Substitutions in a minibinder against a Bacillota ASCH domain-containing protein

Target ASCH domain-containing protein: MSELLTNELLALVLSGKKRATASSLLAFEAEGARLPEVGDYSIVTDWAGTPCCIIRTTAVTVLPFCEMTYGICSREGEDETLESWQRGHRRFFTEEGAELGYEFAEDMPIVFEEFEVVYRK

Starting binder: RRLRIIYVDLDPDNDKNLSEDELEEIFDLASEIMSLFKKKIDAGRTNLEEIAREIEKLLTNEKVVVKVDFPYKDHSIEVLRIKLD

Backbone model:
């Protein structure tokens, strides 16, 4: 994660364009982290860790990377086409995998979490 | 791609929708906690668990648990877990 990416993704959430996040299940496993569940609340911060809003998880779907469709990934609000989404996320997961000790694969499981903003100051 | 978040852990008996007042309270508490973390880190402190325990002692809400889930690198805290009982 970088400061530019973190703050860019935050801006997309605050504008209402980003309503989902796509994560690697392998990253959760590598970090020993619990998967999101419907009804969870999370405080979204900027890079510096300053709280900016609260989101609530409304859906969690696990699907292989290669089975992603634009109908699903468009909800993430980061890309205008499936091809753009695939290119950006393939790069992102490859870099994350090198850092965390997993390898990107076209069939790797994606955790697709949908959410809504429920509080902002 | 993933957001930078602080998790909210609720008491198991709190499976209700949080009210706007409760959400505001949680938001303000997280802001205070992160402000305190930043001040102590800016002062040269590096032991995040020790800082977390100090912050817990300063809070008046006995049901709040402060946890740091990420290793401190590049002088940033990526996740701070807040649990309300």
């Amino acid at each position: 994660m970088s400061e530019l990416l973190t703050n860019e993704l935050l801006a997309l959430v605050l504008s209402g364009k980003k309503r989902a996040t796509a994560s690697s299940l392998l990253a959760f496993e590598a970090e020993g982290a619990r998967l999101p569940e419907v009804g969870d609340y999370s405080i979204v911060t900027d890079w510096a860790g300053t709280p900016c809003c609260i989101i609530r998880t409304t859906a969690v779907t696990v699907l292989p990377f290669c089975e992603m469709t634009y109908g699903i990934c468009s909800r993430e609000g980061e890309d205008e086409t499936l091809e753009s989404w695939q290119r950006g996320h393939r790069r992102f997961f490859t870099e994350e995998g090198a850092e965390l000790g997993y390898e990107f694969a076209e069939d790797m499981p994606i955790v697709f979490e949908e959410f809504e903003v429920v509080y902002r100051k | 791609r993933r957001l930078r978040i602080i998790y909210v852990d609720l008491d198991p008996d709190n499976d209700k929708n949080l009210s706007e007042d409760e959400l505001e309270e949680i938001f303000d508490l997280a802001s205070e906690i992160m402000s305190l973390f930043k001040k102590k880190i800016d002062a040269g402190r590096t032991n995040l668990e020790e800082i977390a325990r100090e912050i817990e002692k300063l809070l008046t809400n006995e049901k709040v648990v402060v946890k740091v889930d990420f290793p401190y690198k590049d002088h940033s805290i990526e996740v701070l877990r807040i649990k309300l009982d």

All structures and binding outcomes described here are computational predictions, not measurements.

1. The first mutant puts serine in place of the binder's Leu3, tyrosine for Ile6, phenylalanine for Leu23 and methionine for Ala30. Leu3, in the N-terminal loop, rests against target Leu9, Val13, Lys18, Val44 and Phe115. The combination is predicted to destabilize the complex strongly. Ser3 only grazes that patch, and Tyr6 loses side-chain packing on target Ile43. Leaving a largely hydrophobic surface to a small polar residue is the likeliest cost.

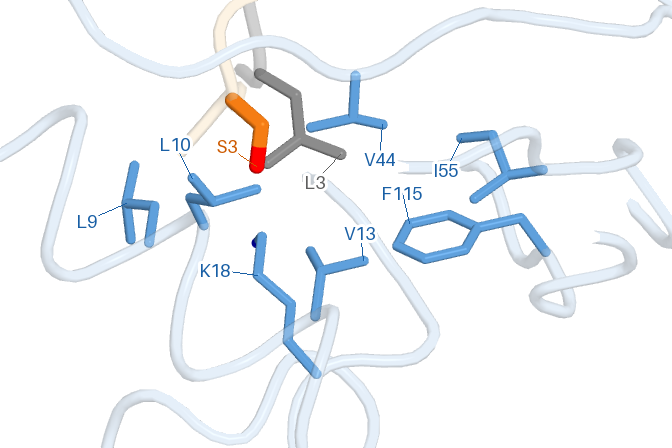
Serine in place of Leu3 near target Leu9, Val13 and Phe115, with the old side chain gray, the new one orange and target residues blue. The close-ups each come from a single predicted structure, whose polar contacts are dashed; the description keeps to bonds found in a majority of the models.

2. Next come lysine in place of binder Arg1, arginine for Lys16, threonine for Asn17 and methionine for Leu18, all in loops. Arg1 lies against target Leu5, His89 and Phe92 and forms a salt bridge with Glu78. Predicted stability is essentially unchanged, so the starting design remains the incumbent. Lys1 preserves those contacts, Thr17 still hydrogen-bonds to target Arg56, and Met18 still covers target Tyr41. Similar chemistry apparently does the same work.

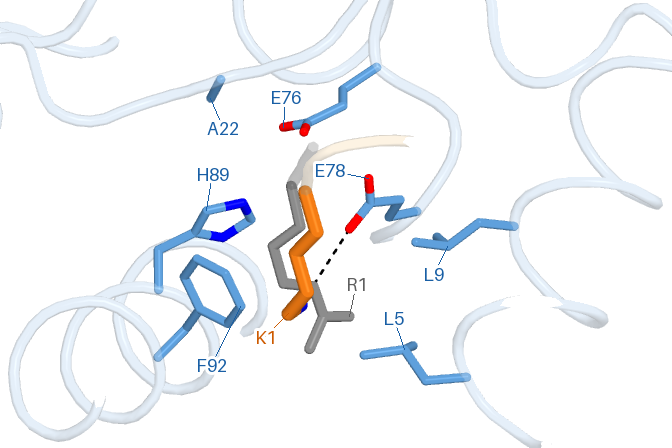
Lysine in place of Arg1, with target Glu78, His89 and Phe92.

3. Leucine stands in place of binder Val8, isoleucine for Asn17, tryptophan for Leu18 and valine for Leu23. From the first helix, Leu23 touches target Tyr41, Ile54, Val118 and Tyr119. This mutant is predicted to destabilize the complex. Trp18 now reaches all four, while the shorter Val23 keeps only Ile54 and Tyr119. The hydrogen bonds from positions 17 and 18 disappear, and the extra bulk may not repay them.

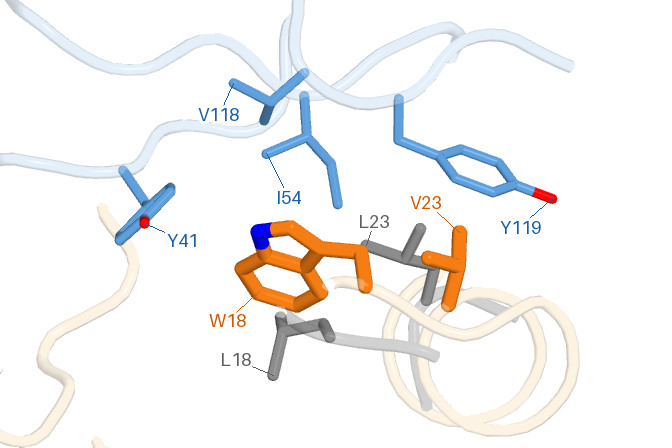
Valine for Leu23 and tryptophan for Leu18 by target Tyr41, Ile54 and Tyr119, with the old binder laid onto the new pose.

4. Methionine goes in place of both binder Arg1 and Ile6, with serine for Leu10 and tyrosine for Leu23. Ile6, on the first strand, pairs with target Ile43; Leu10 and Leu23 both touch target Tyr41. The prediction is a severe destabilization. No reliable binding arrangement emerges, so there are no new contacts from which to read a cause.

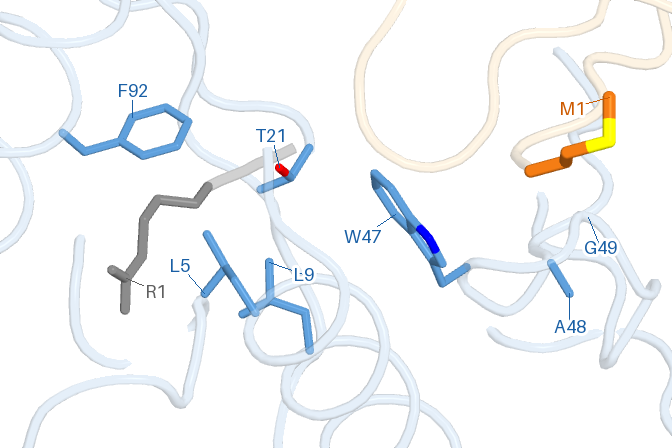
Methionine in place of Arg1 near target Leu5, Thr21 and Phe92, with the mutant laid onto the earlier design's pose.

5. Here glutamate is in place of binder Arg1, the partner of target Glu78, along with isoleucine for Leu18, glutamine for Glu20 and leucine for Glu24. Both old glutamates lie by target Tyr119. The complex is predicted to be far less stable. Glu1 merely brushes target Thr21 and Phe92, and Ile18 loses the backbone hydrogen bond to Tyr41. Repulsion from target Glu76 and Glu78 probably dislodges the N-terminus.

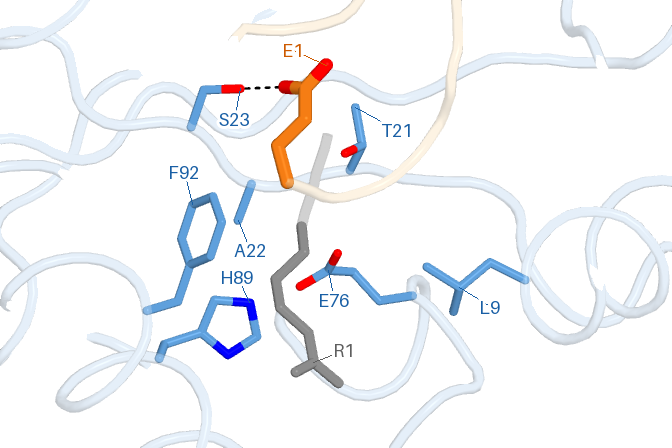
Glutamate in place of Arg1, with target Thr21, Glu76 and Phe92.

6. This mutant has asparagine in place of binder Arg2, alanine for Leu3 and Met34, and tyrosine for Val8. Arg2 forms salt bridges with target Glu31 and Glu96, and helical Met34 covers target Gly49 and Pro51. These substitutions are predicted to destabilize the complex. Asn2 hydrogen-bonds to target Thr21 instead, Ala3 scarcely reaches the hydrophobic patch, and Tyr8 loses target Tyr41. Lost charge pairing and thinner packing could both contribute.

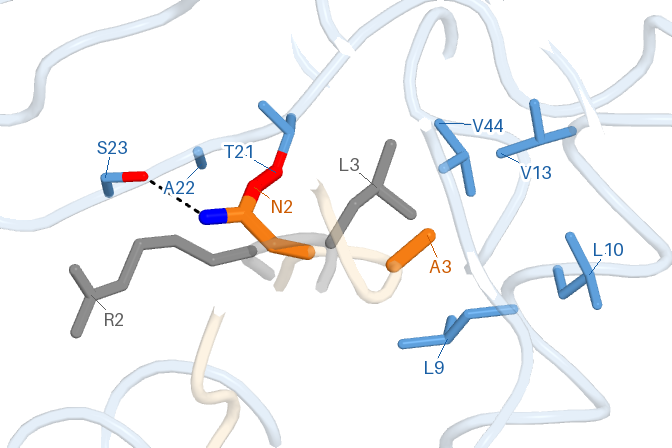
Asparagine for Arg2 and alanine for Leu3, with target Leu9, Val13 and Thr21.

7. Proline goes in place of binder Tyr7, isoleucine for Asp9, lysine for Glu24 and alanine for Val79. Of these, only Glu24 has a substantial contact, on target Tyr119; the rest sit on strands. The set is predicted to stabilize the complex and becomes the incumbent. Lys24 keeps that contact, and Pro7 lightly touches target Tyr41 and Ser42. Binder Arg1 moves to target Phe28 and Glu113, while Arg2 pairs with target Glu78. These contacts do not clearly explain the gain or single out a substitution.

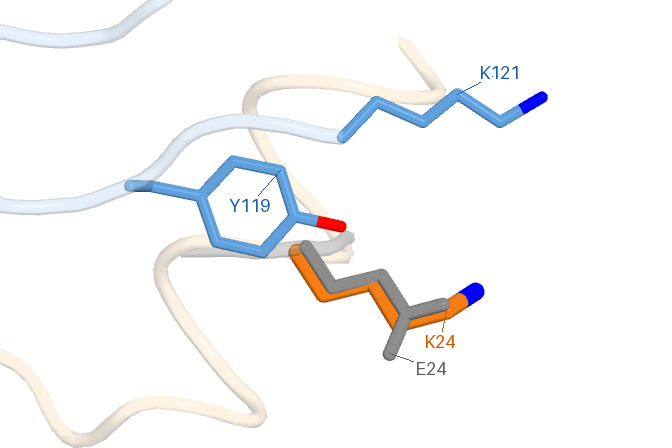
Lysine in place of Glu24, beside target Tyr119 and Lys121.

8. The new incumbent receives methionine in place of Arg1, arginine for Ile5, phenylalanine for Leu10 and glutamine for Glu20. Arg1 is paired with target Glu113, and Ile5 lies on target Ser42 and Val44. Destabilization is predicted. Met1 settles against target His89 and Phe92 with several backbone hydrogen bonds, and Arg5 takes over Glu113. The loss is not obvious from the contacts, though an uncharged side chain may suit the acidic surroundings of position 1 less well.

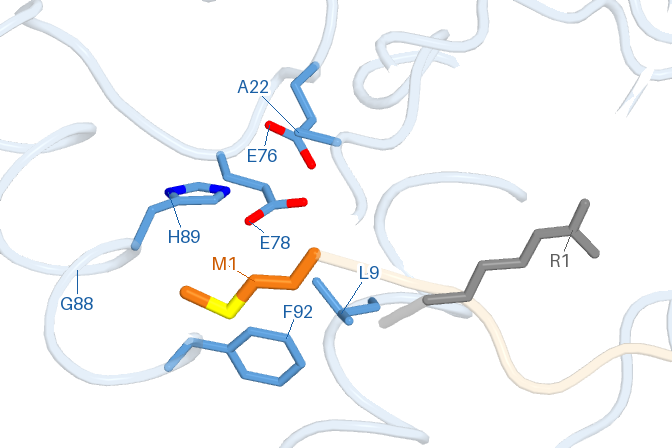
Methionine in place of Arg1 near target Glu78, His89 and Phe92, with the old binder laid onto the new pose.

9. Histidine is tried in place of binder Ile6, with alanine for Val8, leucine for Glu20 and tyrosine for Met34. Ile6 and Val8 pair, backbone to backbone, with target Ile43 and Tyr41. The mutant is predicted to destabilize the complex sharply. The strand pairing survives, but Ala8 no longer packs against Tyr41, and the binder's N-terminal arginines lose their bridges to target Glu113 and Glu78. Backbone pairing probably needs nonpolar side chains of suitable size to support it.

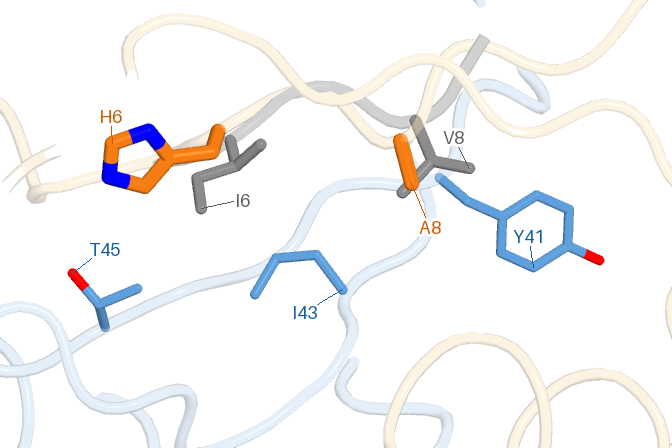
Alanine for Val8 and histidine for Ile6, over target Tyr41, Ile43 and Thr45.

10. Now histidine is in place of binder Arg1, phenylalanine for Ile5, methionine for Leu18 and arginine for Ala30. Arg1 contacts target Phe28 and Glu113, while helical Ala30 just reaches target Ile43 and Pro51. A large loss of stability is predicted. The binder shifts: His1 touches only target Phe92, and Leu3 loses target Val13 and Phe115. Histidine is a poor substitute for a long cation, and the added bulk at 5 and 30 may push the binder aside.

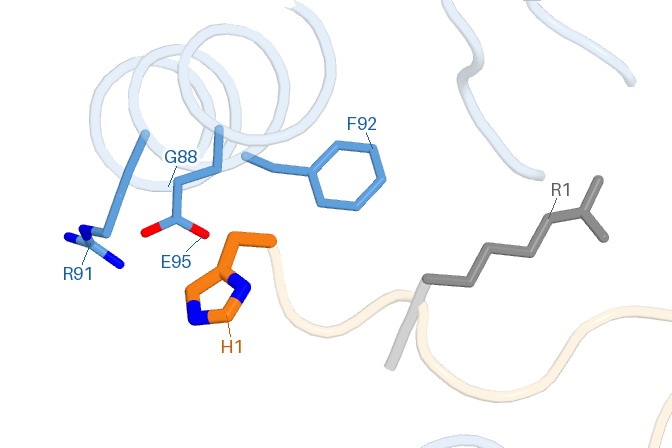
Histidine in place of Arg1 near target Arg91 and Phe92, with the old binder laid onto the new pose.

11. The substitutions are valine in place of binder Ile5, methionine for Ile6, isoleucine for Val8 and glutamate for Lys16. The first three line the target strand from Tyr41 to Thr45; the Lys16 backbone bonds to target Tyr41 and Arg56. Together they are predicted to destabilize the complex. The strands stay paired, but Met6 trades target Thr45 for Ile43 and Glu16 makes no lasting contact. A loosened loop is one possible reason.

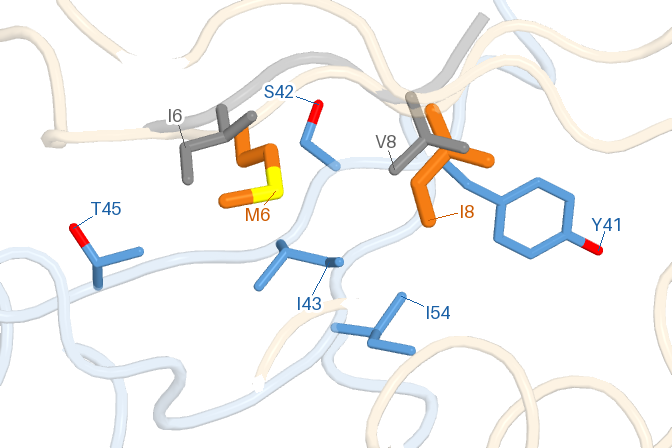
Isoleucine for Val8 and methionine for Ile6, against target Tyr41, Ile43 and Thr45.

12. Methionine takes the place of binder Leu3, with lysine for Arg4, glutamate for Ala30 and methionine for Lys38. Arg4 touches target Thr6 and Trp47 and bonds to the backbone of Asp46 and Trp47; helical Lys38 bonds to target Thr50. The complex comes out less stable in the prediction. Those side-chain hydrogen bonds vanish, Met3 misses target Leu9, and Glu30 brings a charge against nonpolar target Ile43 and Pro51. Any of these might matter.

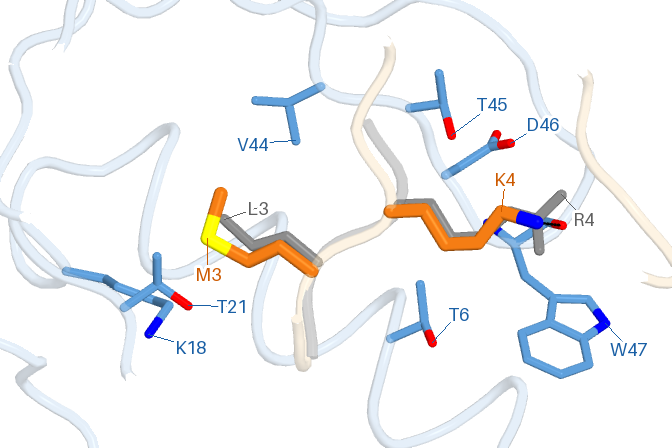
Methionine for Leu3 and lysine for Arg4, with target Thr6, Val44 and Trp47.

13. This time tryptophan is in place of binder Leu3, arginine for Lys16, tyrosine for Phe27 and phenylalanine for Leu80. Leu3 occupies its hydrophobic patch, and helical Phe27 spans target Pro51 through Ile54, Tyr119 and Lys121. The predicted effect is strongly destabilizing. Trp3 adds a hydrogen bond to target Thr21, and Tyr27 bonds to the Pro51 backbone but loses Cys53. The extra bonds suggest no such penalty; perhaps both sites already fit their smaller occupants closely.

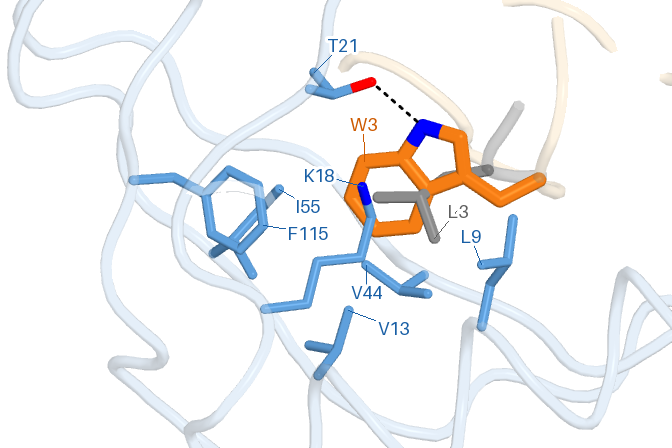
Tryptophan in place of Leu3, among target Leu9, Val13, Thr21 and Phe115.

14. Lysine appears in place of binder Arg2, valine for Leu10, methionine for Leu18 and glutamine for Lys38. Arg2 lies against target His89 and Phe92 and pairs with Glu78. The mutant is predicted to destabilize the complex. Lys2 leaves those rings and pairs with target Glu96, Val10 hardly reaches target Tyr41, and Gln38 loses target Thr50. Several modest losses probably add up.

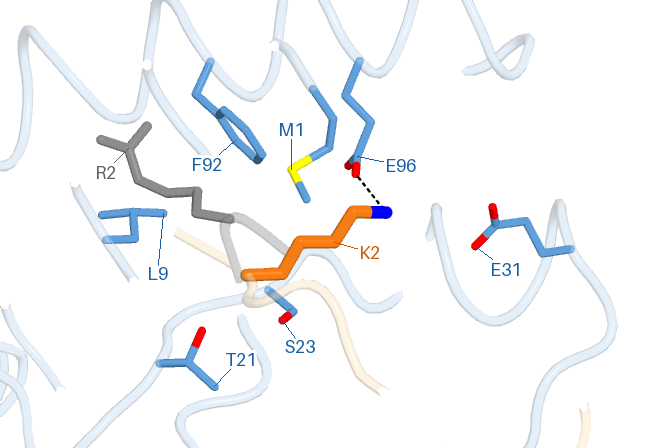
Lysine in place of Arg2, with target Met1, Thr21 and Glu96.

15. Arginine goes in place of both binder Lys16 and Lys24, with threonine for Leu18 and proline for Lys38. The backbones of Lys16 and Leu18 both bond to target Tyr41. Predicted stability falls steeply. Both bonds go, as does the one from binder Asn17 to target Arg56. Since the neutral second mutant also had Arg16, suspicion falls more on the β-branched Thr18 and on Pro38, which could distort the helix.

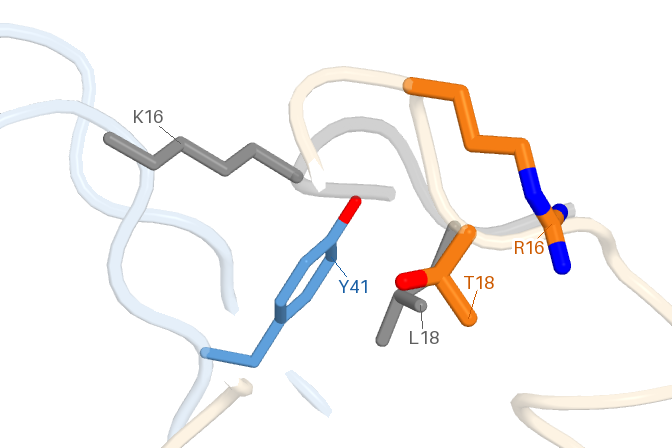
Arginine for Lys16 and threonine for Leu18 beside target Tyr41, with the old binder laid onto the new pose.

16. The binder takes lysine in place of Arg4, glutamine for Glu20, lysine for Pro71 and glutamine for Glu78. Arg4 lies on target Thr6 and Trp47, Glu20 grazes target Tyr119, and the other two make no stable contact. This combination is predicted to stabilize the complex and is carried forward as the incumbent. Lys4 keeps its packing and backbone pairing with target Thr45, Gln20 bonds to the target Val118 backbone, and Lys71 approaches target Glu31. Binder Arg1 regains backbone bonds to target Lys18, Glu76 and Glu78. A more positive binder may suit these acidic residues, but Lys4 and Gln20 also occur in destabilized mutants, so neither earns the credit alone.

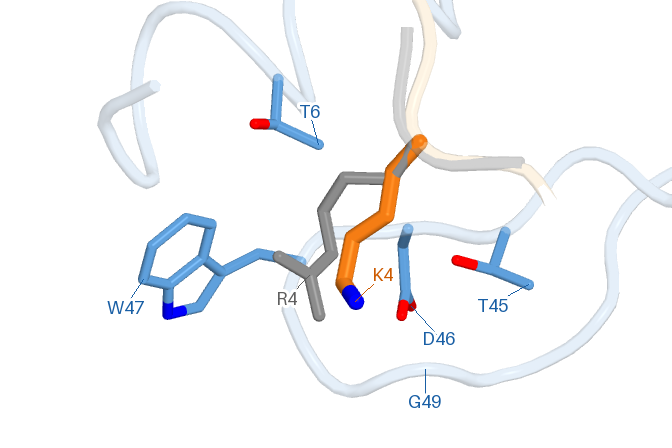
Lysine in place of Arg4, with target Thr6, Thr45 and Trp47.

17. Methionine is put in place of binder Leu3, aspartate for Lys4, tyrosine for Lys16 and tryptophan for Phe27. Leu3 touches target Leu9, Lys4 lies along target Trp47, and Lys16 bonds to target Tyr41 and Arg56. The complex is predicted to be greatly destabilized. All those contacts are lost, although Trp27 retains the partners of Phe27. Aspartate is probably too short to cover Trp47, and its charge is ill suited to nearby target Asp46.

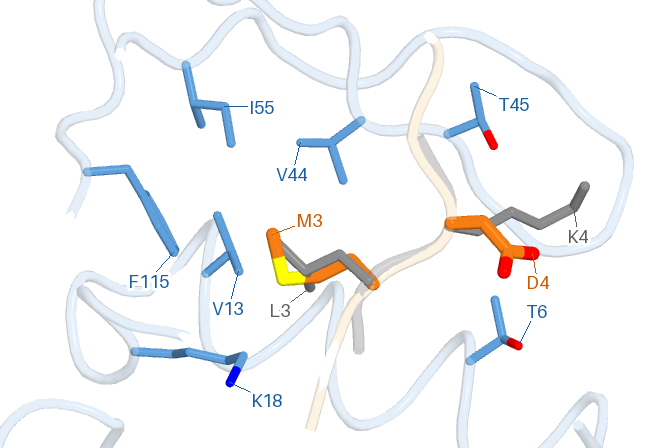
Methionine for Leu3 and aspartate for Lys4, with target Thr6, Val13 and Phe115.

The best design is mutant 16, which also carries the substitutions of mutant 7. It is predicted to form a far more stable complex than the starting binder, with a confidently modelled interface.

Its sequence: RRLKIIPVILDPDNDKNLSQDELKEIFDLASEIMSLFKKKIDAGRTNLEEIAREIEKLLTNEKVVVKVDFKYKDHSIQALRIKLD

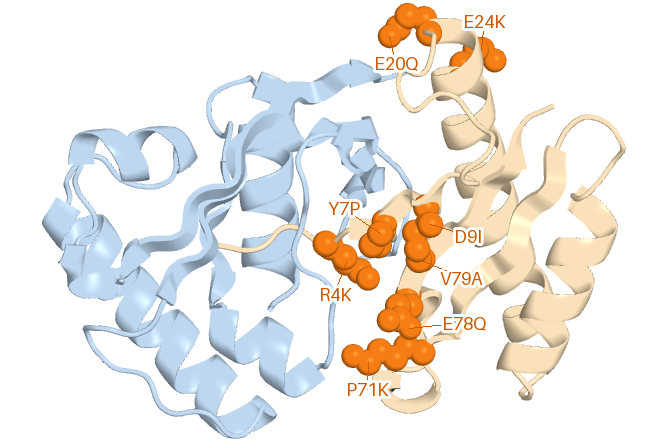
The whole complex, with the target pale blue, the binder pale orange and side chains that differ from the start as orange spheres.

For this target, the predictions favor a positively charged N-terminus: arginine or lysine at binder position 1 near target Glu78, arginine at 2, and a long basic side chain at 4 along target Trp47. Between them, leucine at 3 suits the patch of target Leu9, Val13, Val44 and Phe115; every mutant replacing it, with something smaller or larger, fares worse.

Binder positions 4, 6 and 8 pair by their backbones with target Thr45, Ile43 and Tyr41, supported by aliphatic Ile5, Ile6, Val8 and Leu10. The loop at 16 to 18 should keep its hydrogen bonds to target Tyr41 and Arg56, with leucine or methionine at 18. On the binder's helix, the favored residues are hydrophobic Leu23 and Phe27 around target Ile54 and Tyr119, a small residue at 30, and Met34 over target Pro51.

The predictions disfavor acidic residues at binder positions 1 and 4, β-branched residues at 18, proline at 38, and extra bulk at sites already well packed. Both predicted gains come from changes that spare the hydrophobic core of the interface and raise the binder's net charge. Because substitutions always come in groups, each single-position preference remains an inference.